Designing a minibinder for the nucleoid-associated protein CL917_10340 from Myxococcia

Target sequence: MSSPDLGKMLEQAQRMQERMASLQEELALRRYEATSGGGMASAVVTGQLRVLELRIEPGLIQDGDAAMIQDLAAAAVNAALEKAQQGVQNELAQLQQSMGLPGVPGMGGGGR

Starting binder: MERRRAKDELRRLLRALAERAIRYARFLRRALRRGGPGSRYRYAQYFNYYEFYFQLIKILAELLDA

This is the structural model for those sequences.
Amino acid sequence: MSSPDLGKMLEQAQRMQERMASLQEELALRRYEATSGGGMASAVVTGQLRVLELRIEPGLIQDGDAAMIQDLAAAAVNAALEKAQQGVQNELAQLQQSMGLPGVPGMGGGGR
Amino acid sequence: MERRRAKDELRRLLRALAERAIRYARFLRRALRRGGPGSRYRYAQYFNYYEFYFQLIKILAELLDA
Repeated sequence: MSSPDLGKMLEQAQRMQERMASLQEELALRRYEATSGGGMASAVVTGQLRVLELRIEPGLIQDGDAAMIQDLAAAAVNAALEKAQQGVQNELAQLQQSMGLPGVPGMGGGGR
Repeated sequence: MERRRAKDELRRLLRALAERAIRYARFLRRALRRGGPGSRYRYAQYFNYYEFYFQLIKILAELLDA
């Protein structure tokens, strides 16, 4: 068996790092939105899990129920964060699959 | 001589990847100290990034031994 070509392996690793860096930059721009309470609260977060927006229906504020406002706001933010986490996880899985990285049991052709 | 140059480039890449992995390890420590519901999402994301850089470092470090 021939020795591995170090230059080719180095180039592949550099491409993998570049694709990861590009993915991280792209995710910073992606937005994920979720609502709670049938739309009484909504939140927007980025793929880097930064909260950009939290909206509360004015009627909910006028009712003055601070506990309800707090519960619905937290629910909306958590729902948006969960969508973002799932989206990021899907992108990472695609990156690993497209580059043939070992270490994801059951996806690289081997069992657990 | 080209092999020596490639190994020097590989060491430089490994150092850069290690610095990124250390950065995310620090973010993981901070996420653990804060606690609360939102910090688990940050922990999971930082862990995924850390794992990616760690696995790449592991593969490349084996090339230096070859």

All structures and binding outcomes here are computed predictions, and none has been measured in an experiment.

1. What do F52L and Q55A do to the starting binder, our first template? Both sit in its second helix, where Phe52 rests against the target's Met20 and Gln55 has no stable partner. Predicted affinity falls, so the template stays. The variant cannot be placed reliably on the target, leaving no contacts to explain the loss.

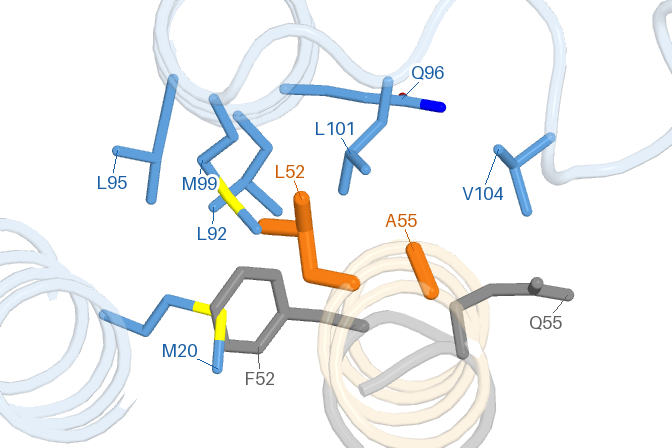
F52L and Q55A near the target's Met20, Leu92 and Met99, with old side chains gray, new ones orange and target residues blue. Dashes in these pictures mark polar contacts in a single prediction; a bond that most other predictions lack is treated as absent in the text.

2. How does the second helix respond to Y41Q and Y49G? Tyr41 lies against the target's Leu81, Glu82 and Gln85, while Tyr49 touches Met20 and Gln24 and hydrogen-bonds to Gln48. The variant scores below the template and is set aside. Its placement is uncertain, but removing both rings probably costs packing surface, and glycine tends to loosen a helix.

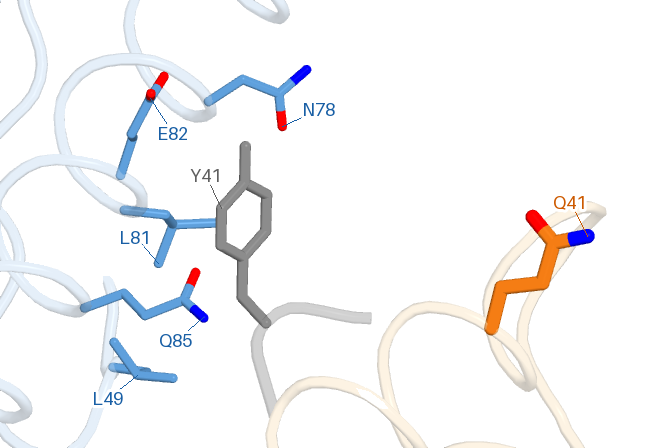
Y41Q, overlaid on the template's pose, beside the target's Leu81, Glu82 and Gln85.

3. What about Y49P with L63F? These replace the same Tyr49 and the binder's Leu63, which meets the target's Leu6 and Met9. Predicted affinity falls sharply, and both are dropped. No dependable binding geometry emerges. Proline lacks the backbone NH that a helix needs, so it is a likely cause, though the bulkier Phe63 may contribute.

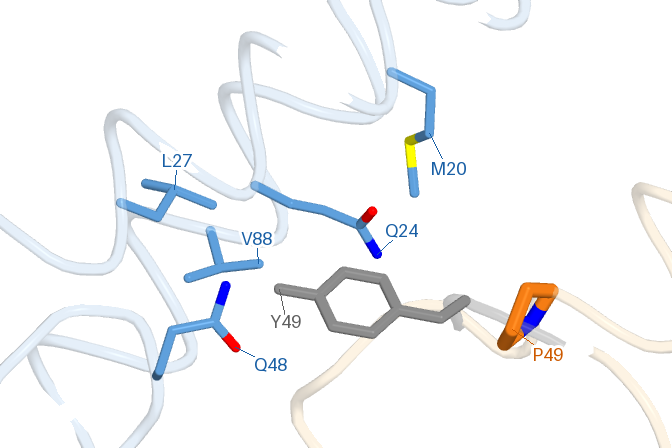
Y49P, overlaid on the template's pose, with the target's Met20, Gln24 and Gln48.

4. What happens with L10Q and Y49K? The binder's Leu10, in the first helix, touches the target's own Leu10, and Tyr49 spans Met20, Gln24 and Gln48. This pair scores far below the template, which remains. The model finds no trustworthy arrangement; polar side chains presumably make poor partners for the target's leucine and methionine.

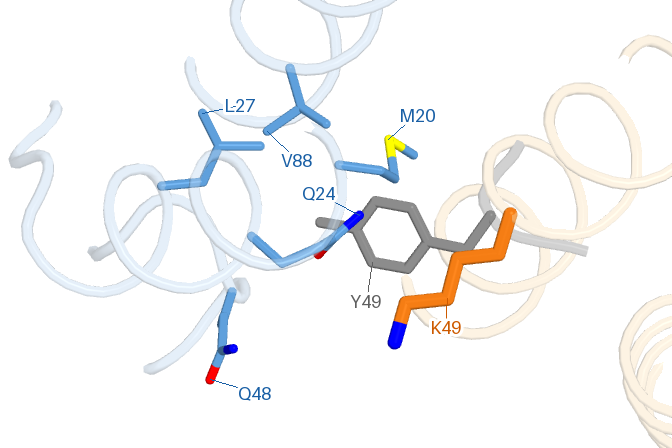
Y49K with the target's Met20, Gln24, Leu27 and Gln48.

5. How do L13M and L17P fare in the first helix? Leu13 contacts the target's Leu10 and Ala13, and Leu17 lies along its Gln17. Predicted affinity falls, and neither is kept. The new contacts are unresolved. Methionine is a mild replacement for leucine, so a helix distorted by proline seems the likelier explanation.

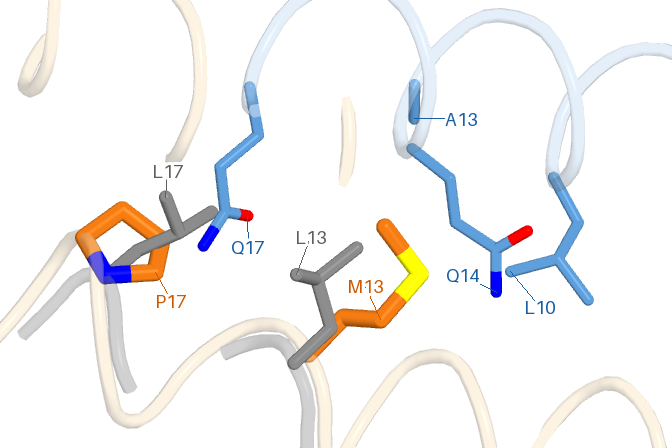
L13M and L17P opposite the target's Leu10, Ala13, Gln14 and Gln17.

6. What follows from L17V and Y49E? Again, the old residues are the leucine beside the target's Gln17 and the tyrosine over Met20 and Gln24. The result scores far below the template and is discarded. Its docking is unreliable, but valine is a weaker helix former than leucine, and glutamate would put a charge against a partly nonpolar surface.

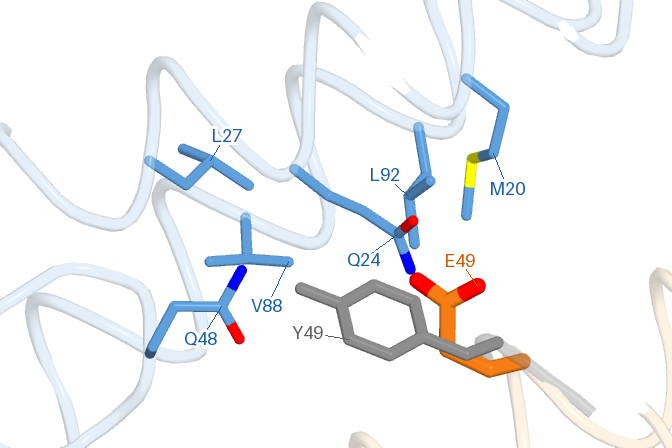
Y49E, overlaid on the template's pose, among the target's Met20, Gln24, Val88 and Leu92.

7. What is the effect of Q45I and Q55A? The binder's Gln45 hydrogen-bonds to the backbone of the target's Gly47 and touches Gln48 and Leu49; Gln55 has no lasting contact. Predicted affinity rises, and this becomes the template. Ile45 gives up the hydrogen bond but nestles among the target's Leu49, Gln85 and Val88, while Ala55 remains unengaged. The binder's Arg42, Ala44 and Tyr49 gain contacts with those target residues, respectively, although Tyr49 loses its bond to Gln48. Compact packing here plausibly helps, but the two substitutions are not separated.

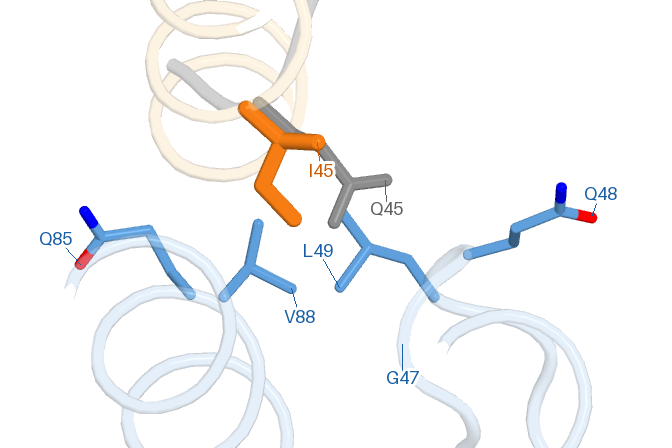
Q45I with the target's Gly47, Leu49, Gln85 and Val88.

8. How does that region take R42M and I45Y? Arg42 leans on the target's Leu49, and Ile45 sits among Leu49, Gln85 and Val88. Predicted affinity drops steeply, so the template holds. With no credible complex to inspect, the reason is tentative: tyrosine may be too large for the space that isoleucine fills.

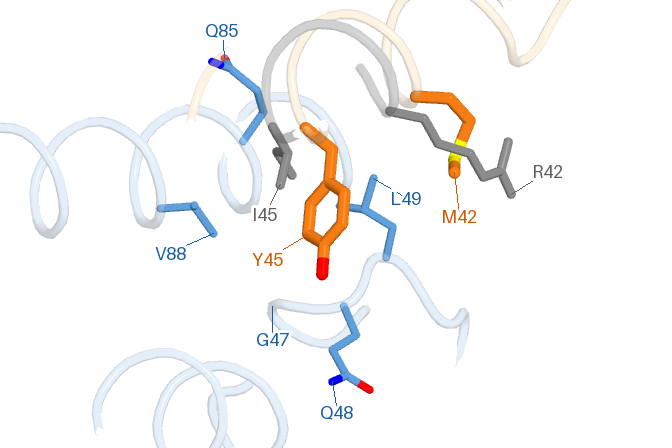
I45Y and R42M near the target's Gly47, Gln48, Leu49 and Val88.

9. What do E9Y and Y41K bring? The binder's Glu9 only grazes the target's Leu10 and Gln14, whereas Tyr41 covers Leu81, Glu82 and Gln85. The variant scores far below the template and goes no further. Its position on the target is unsettled. Lysine could in principle pair with Glu82, but like glutamine in step 2 it lacks a flat ring, which this surface may prefer.

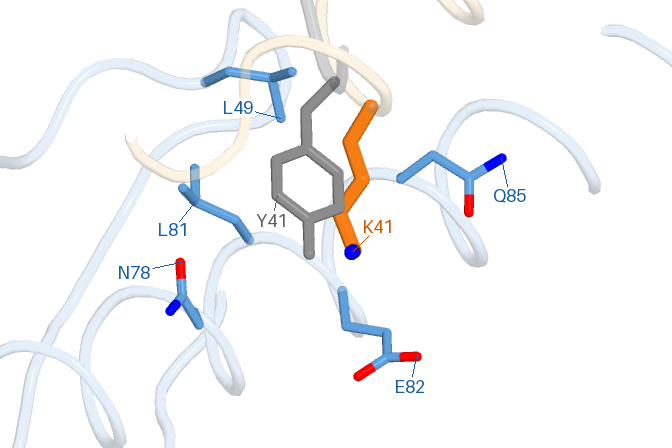
Y41K facing the target's Leu81, Glu82 and Gln85.

10. And A6Y with Y41H? Ala6, in the binder's first helix, touches the target's Leu6, and Tyr41 still covers Leu81, Glu82 and Gln85. The pair scores above the template and replaces it. Tyr6 reaches Gly7 as well as Leu6, and His41 keeps the tyrosine's partners while adding a hydrogen bond to Glu82. The binder's Ile59 also picks up Val104, and Tyr49 loses Leu92. Either the added surface or a ring that both packs and hydrogen-bonds could account for the gain.

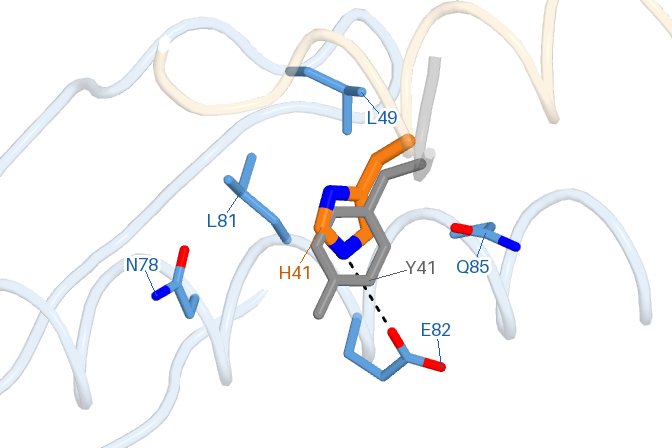
Y41H beside the target's Leu81, Glu82 and Gln85.

11. What comes of F52L and L60V in the second helix? Phe52 now contacts the target's Met16, Met20 and Met107, and Leu60 meets Ala13. Predicted affinity rises, and both are carried forward. The binder shifts: Leu52 turns to the target's Leu92 and Gln96, and Val60 only brushes Ala13. The binder's Leu13 gains Gln17, Leu56 gains Met16, and Tyr49 trades Met20 for Leu92, while Tyr6 and Asn48 lose contacts. Smaller side chains may let the helices settle differently. F52L was also in the losing pair of step 1, so its value may depend on its surroundings.

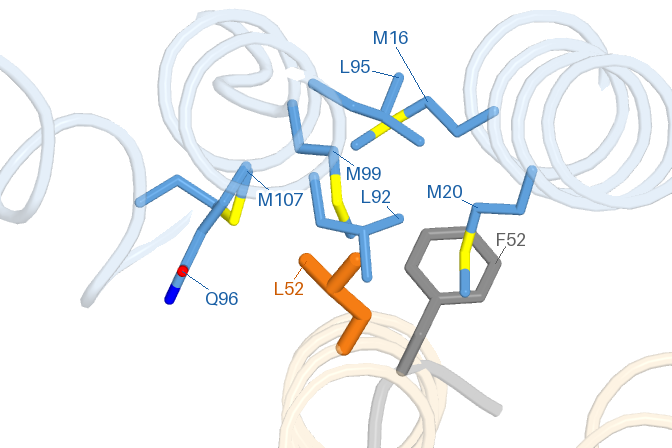
F52L among the target's Met16, Met20, Leu92 and Gln96.

12. Where do Y6I and I45N lead? Tyr6 lies over the target's Leu6 and Leu10, and Ile45 against Leu49, Gln85 and Val88. Predicted affinity is about the same, and the template is retained. Ile6 keeps both leucines and adds Gly7. Asn45 holds on to Val88 and restores the hydrogen bond to the Gly47 backbone, which may offset the lost packing.

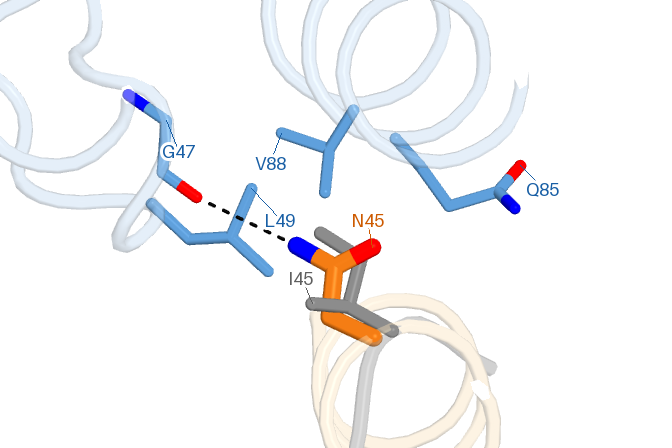
I45N with the target's Gly47, Leu49, Gln85 and Val88.

13. What changes with L13F and A44I? The binder's Leu13 touches the target's Ala13, Gln14 and Gln17, and Ala44 touches Gln85. This variant scores below the template and is not kept. Phe13 has the same partners, and Ile44 adds Gln89. Elsewhere, the binder's Tyr6 loses Leu10 and Leu56 loses Met20, though contacts form near the target's N terminus. The extra bulk may disturb the fit, but the contacts give no clear explanation.

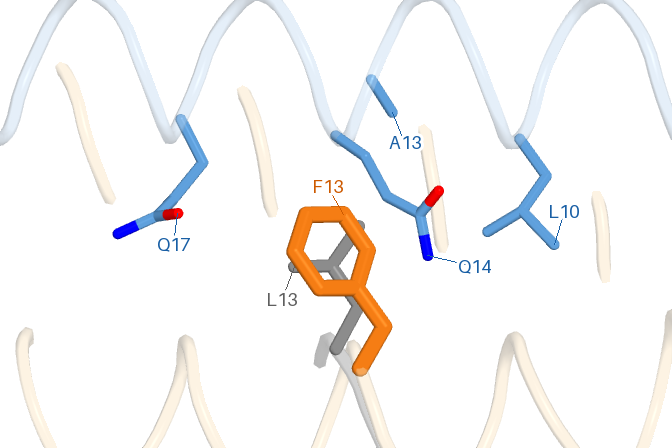
L13F opposite the target's Ala13, Gln14 and Gln17.

14. How do Y49W and I59F compare with the template? Tyr49 contacts the target's Gln24 and Leu92, and Ile59 its Leu101 and Met107. Predicted affinity rises, giving a new template. Trp49 keeps its predecessor's partners and extends to Met20 and Leu23, while Phe59 moves over to Ala13. The binder's Tyr6 regains Gly7, and Leu56 loosens its contact with Met20. A broad ring seems suited to this largely nonpolar patch, consistent with the losses in steps 2, 3, 4 and 6, though Phe59 may share the credit.

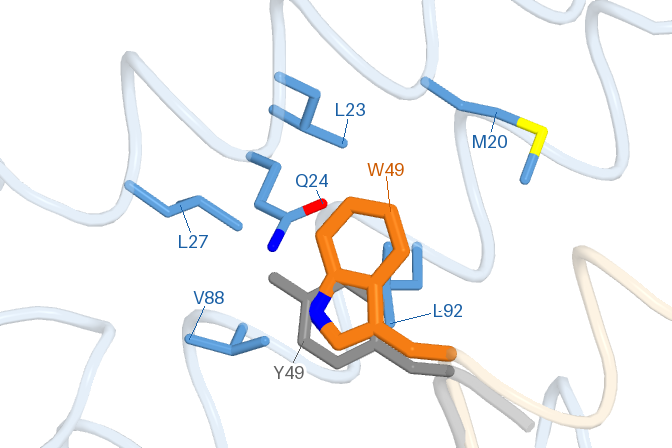
Y49W among the target's Met20, Leu23, Gln24 and Leu92.

15. What do R42L and L63I do? Arg42 rests on the target's Leu49, and Leu63 on its Met9. The variant scores about level with the template, which stays. Both new residues keep those partners, while the binder's Tyr6 loses Leu10. Arginine's hydrocarbon stem, rather than its charge, probably supplies the contact at position 42.

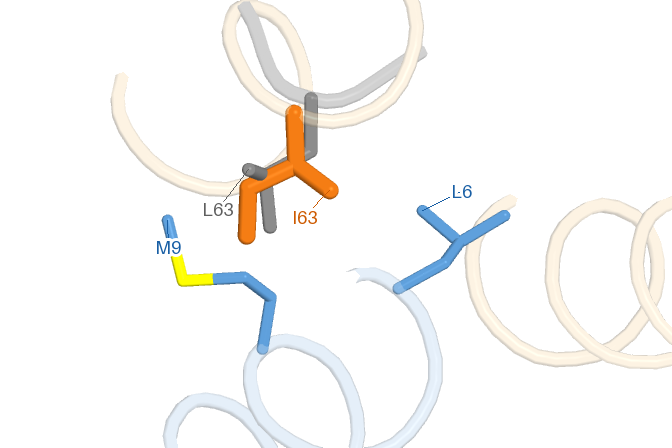
L63I beside the target's Leu6 and Met9.

16. What about R40P and A66L? Arg40, early in the second helix, forms a salt bridge with the target's Glu82, and the binder's terminal Ala66 just skims Met1. Predicted affinity hardly moves, and neither is adopted. Pro40 loses the bridge and only grazes Gln85, while Leu66 settles against Met1. These effects may both be small, or may cancel. Proline is generally easier to accommodate at the start of a helix than in its middle.

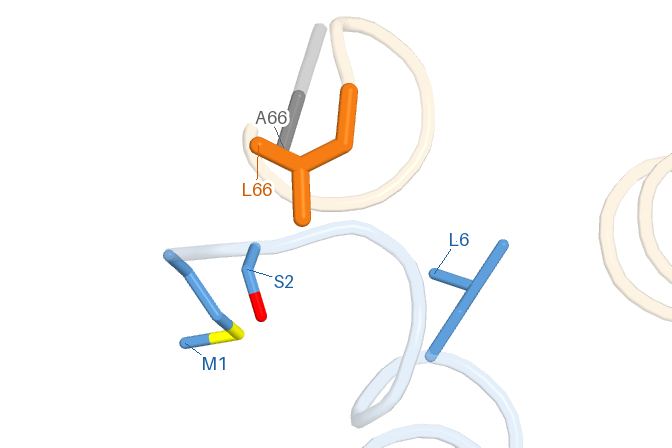
A66L near the target's Met1, Ser2 and Leu6.

17. How does the binder respond to L10V and I45W? Its Leu10 touches the target's Leu6 and Leu10, and Ile45 contacts Leu49, Gln85 and Val88. The variant scores far below the template, and both are rejected. Val10 no longer reaches Leu6. Trp45 hydrogen-bonds to the Gly47 backbone and touches Gln48, Leu49 and Val88, but leaves Gln85. The binder's Arg42 loses the target's Leu49, and contacts around the target's N terminus rearrange. As in step 8, a large ring may crowd this site, though the shorter valine could also hurt.

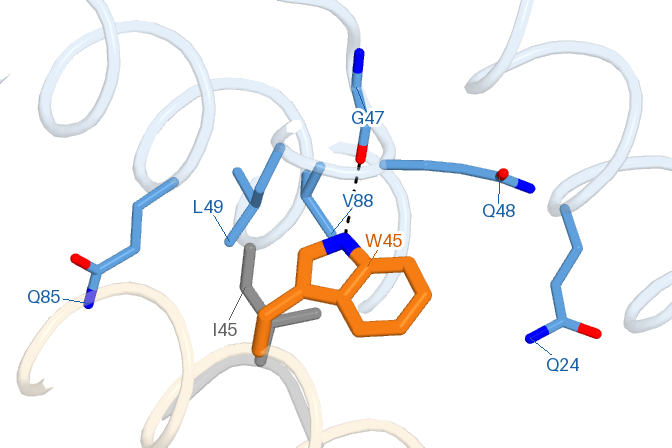
I45W with the target's Gly47, Gln48, Leu49 and Val88.

The best design is the template from step 14, carrying A6Y, Y41H, Q45I, Y49W, F52L, Q55A, I59F and L60V. It scores far above the starting binder, and its interface is predicted with confidence.

Final binder: MERRRYKDELRRLLRALAERAIRYARFLRRALRRGGPGSRHRYAIYFNWYELYFALIKFVAELLDA

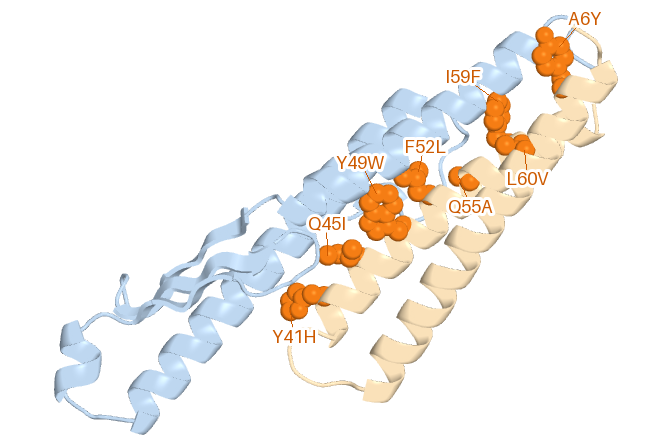
The final complex, with the target pale blue, the binder pale orange and side chains that differ from the start as orange spheres.

What does this target want? Since the substitutions came in pairs, the lessons for single positions are inferences. The predictions favor two intact helices with a mostly nonpolar binding face. On the first, Tyr6, Leu10, Leu13 and Leu17 follow the target from Leu6 to Gln17, and Tyr24 hydrogen-bonds to Gln24. Isoleucine also appears acceptable at position 6.

On the second helix, the predictions favor a ring such as histidine at 41, against the target's Leu81, Glu82 and Gln85, and a compact residue such as isoleucine at 45, between its Leu49 and Val88. Position 49 suits a large aromatic, with tryptophan spanning Met20, Leu23, Gln24 and Leu92. Leucines at 52 and 56 cover the methionine-rich surface around the target's Met16, Met20 and Met99, while Phe59 meets Ala13 and an aliphatic residue at 63 meets Met9. Binder positions 40, 42 and 66 look more tolerant.

The predictions argue against proline within either helix's core, glycine or charge at 49, large rings at 45, glutamine or lysine at 41, glutamine or valine at 10, and added bulk at 13 and 44 together.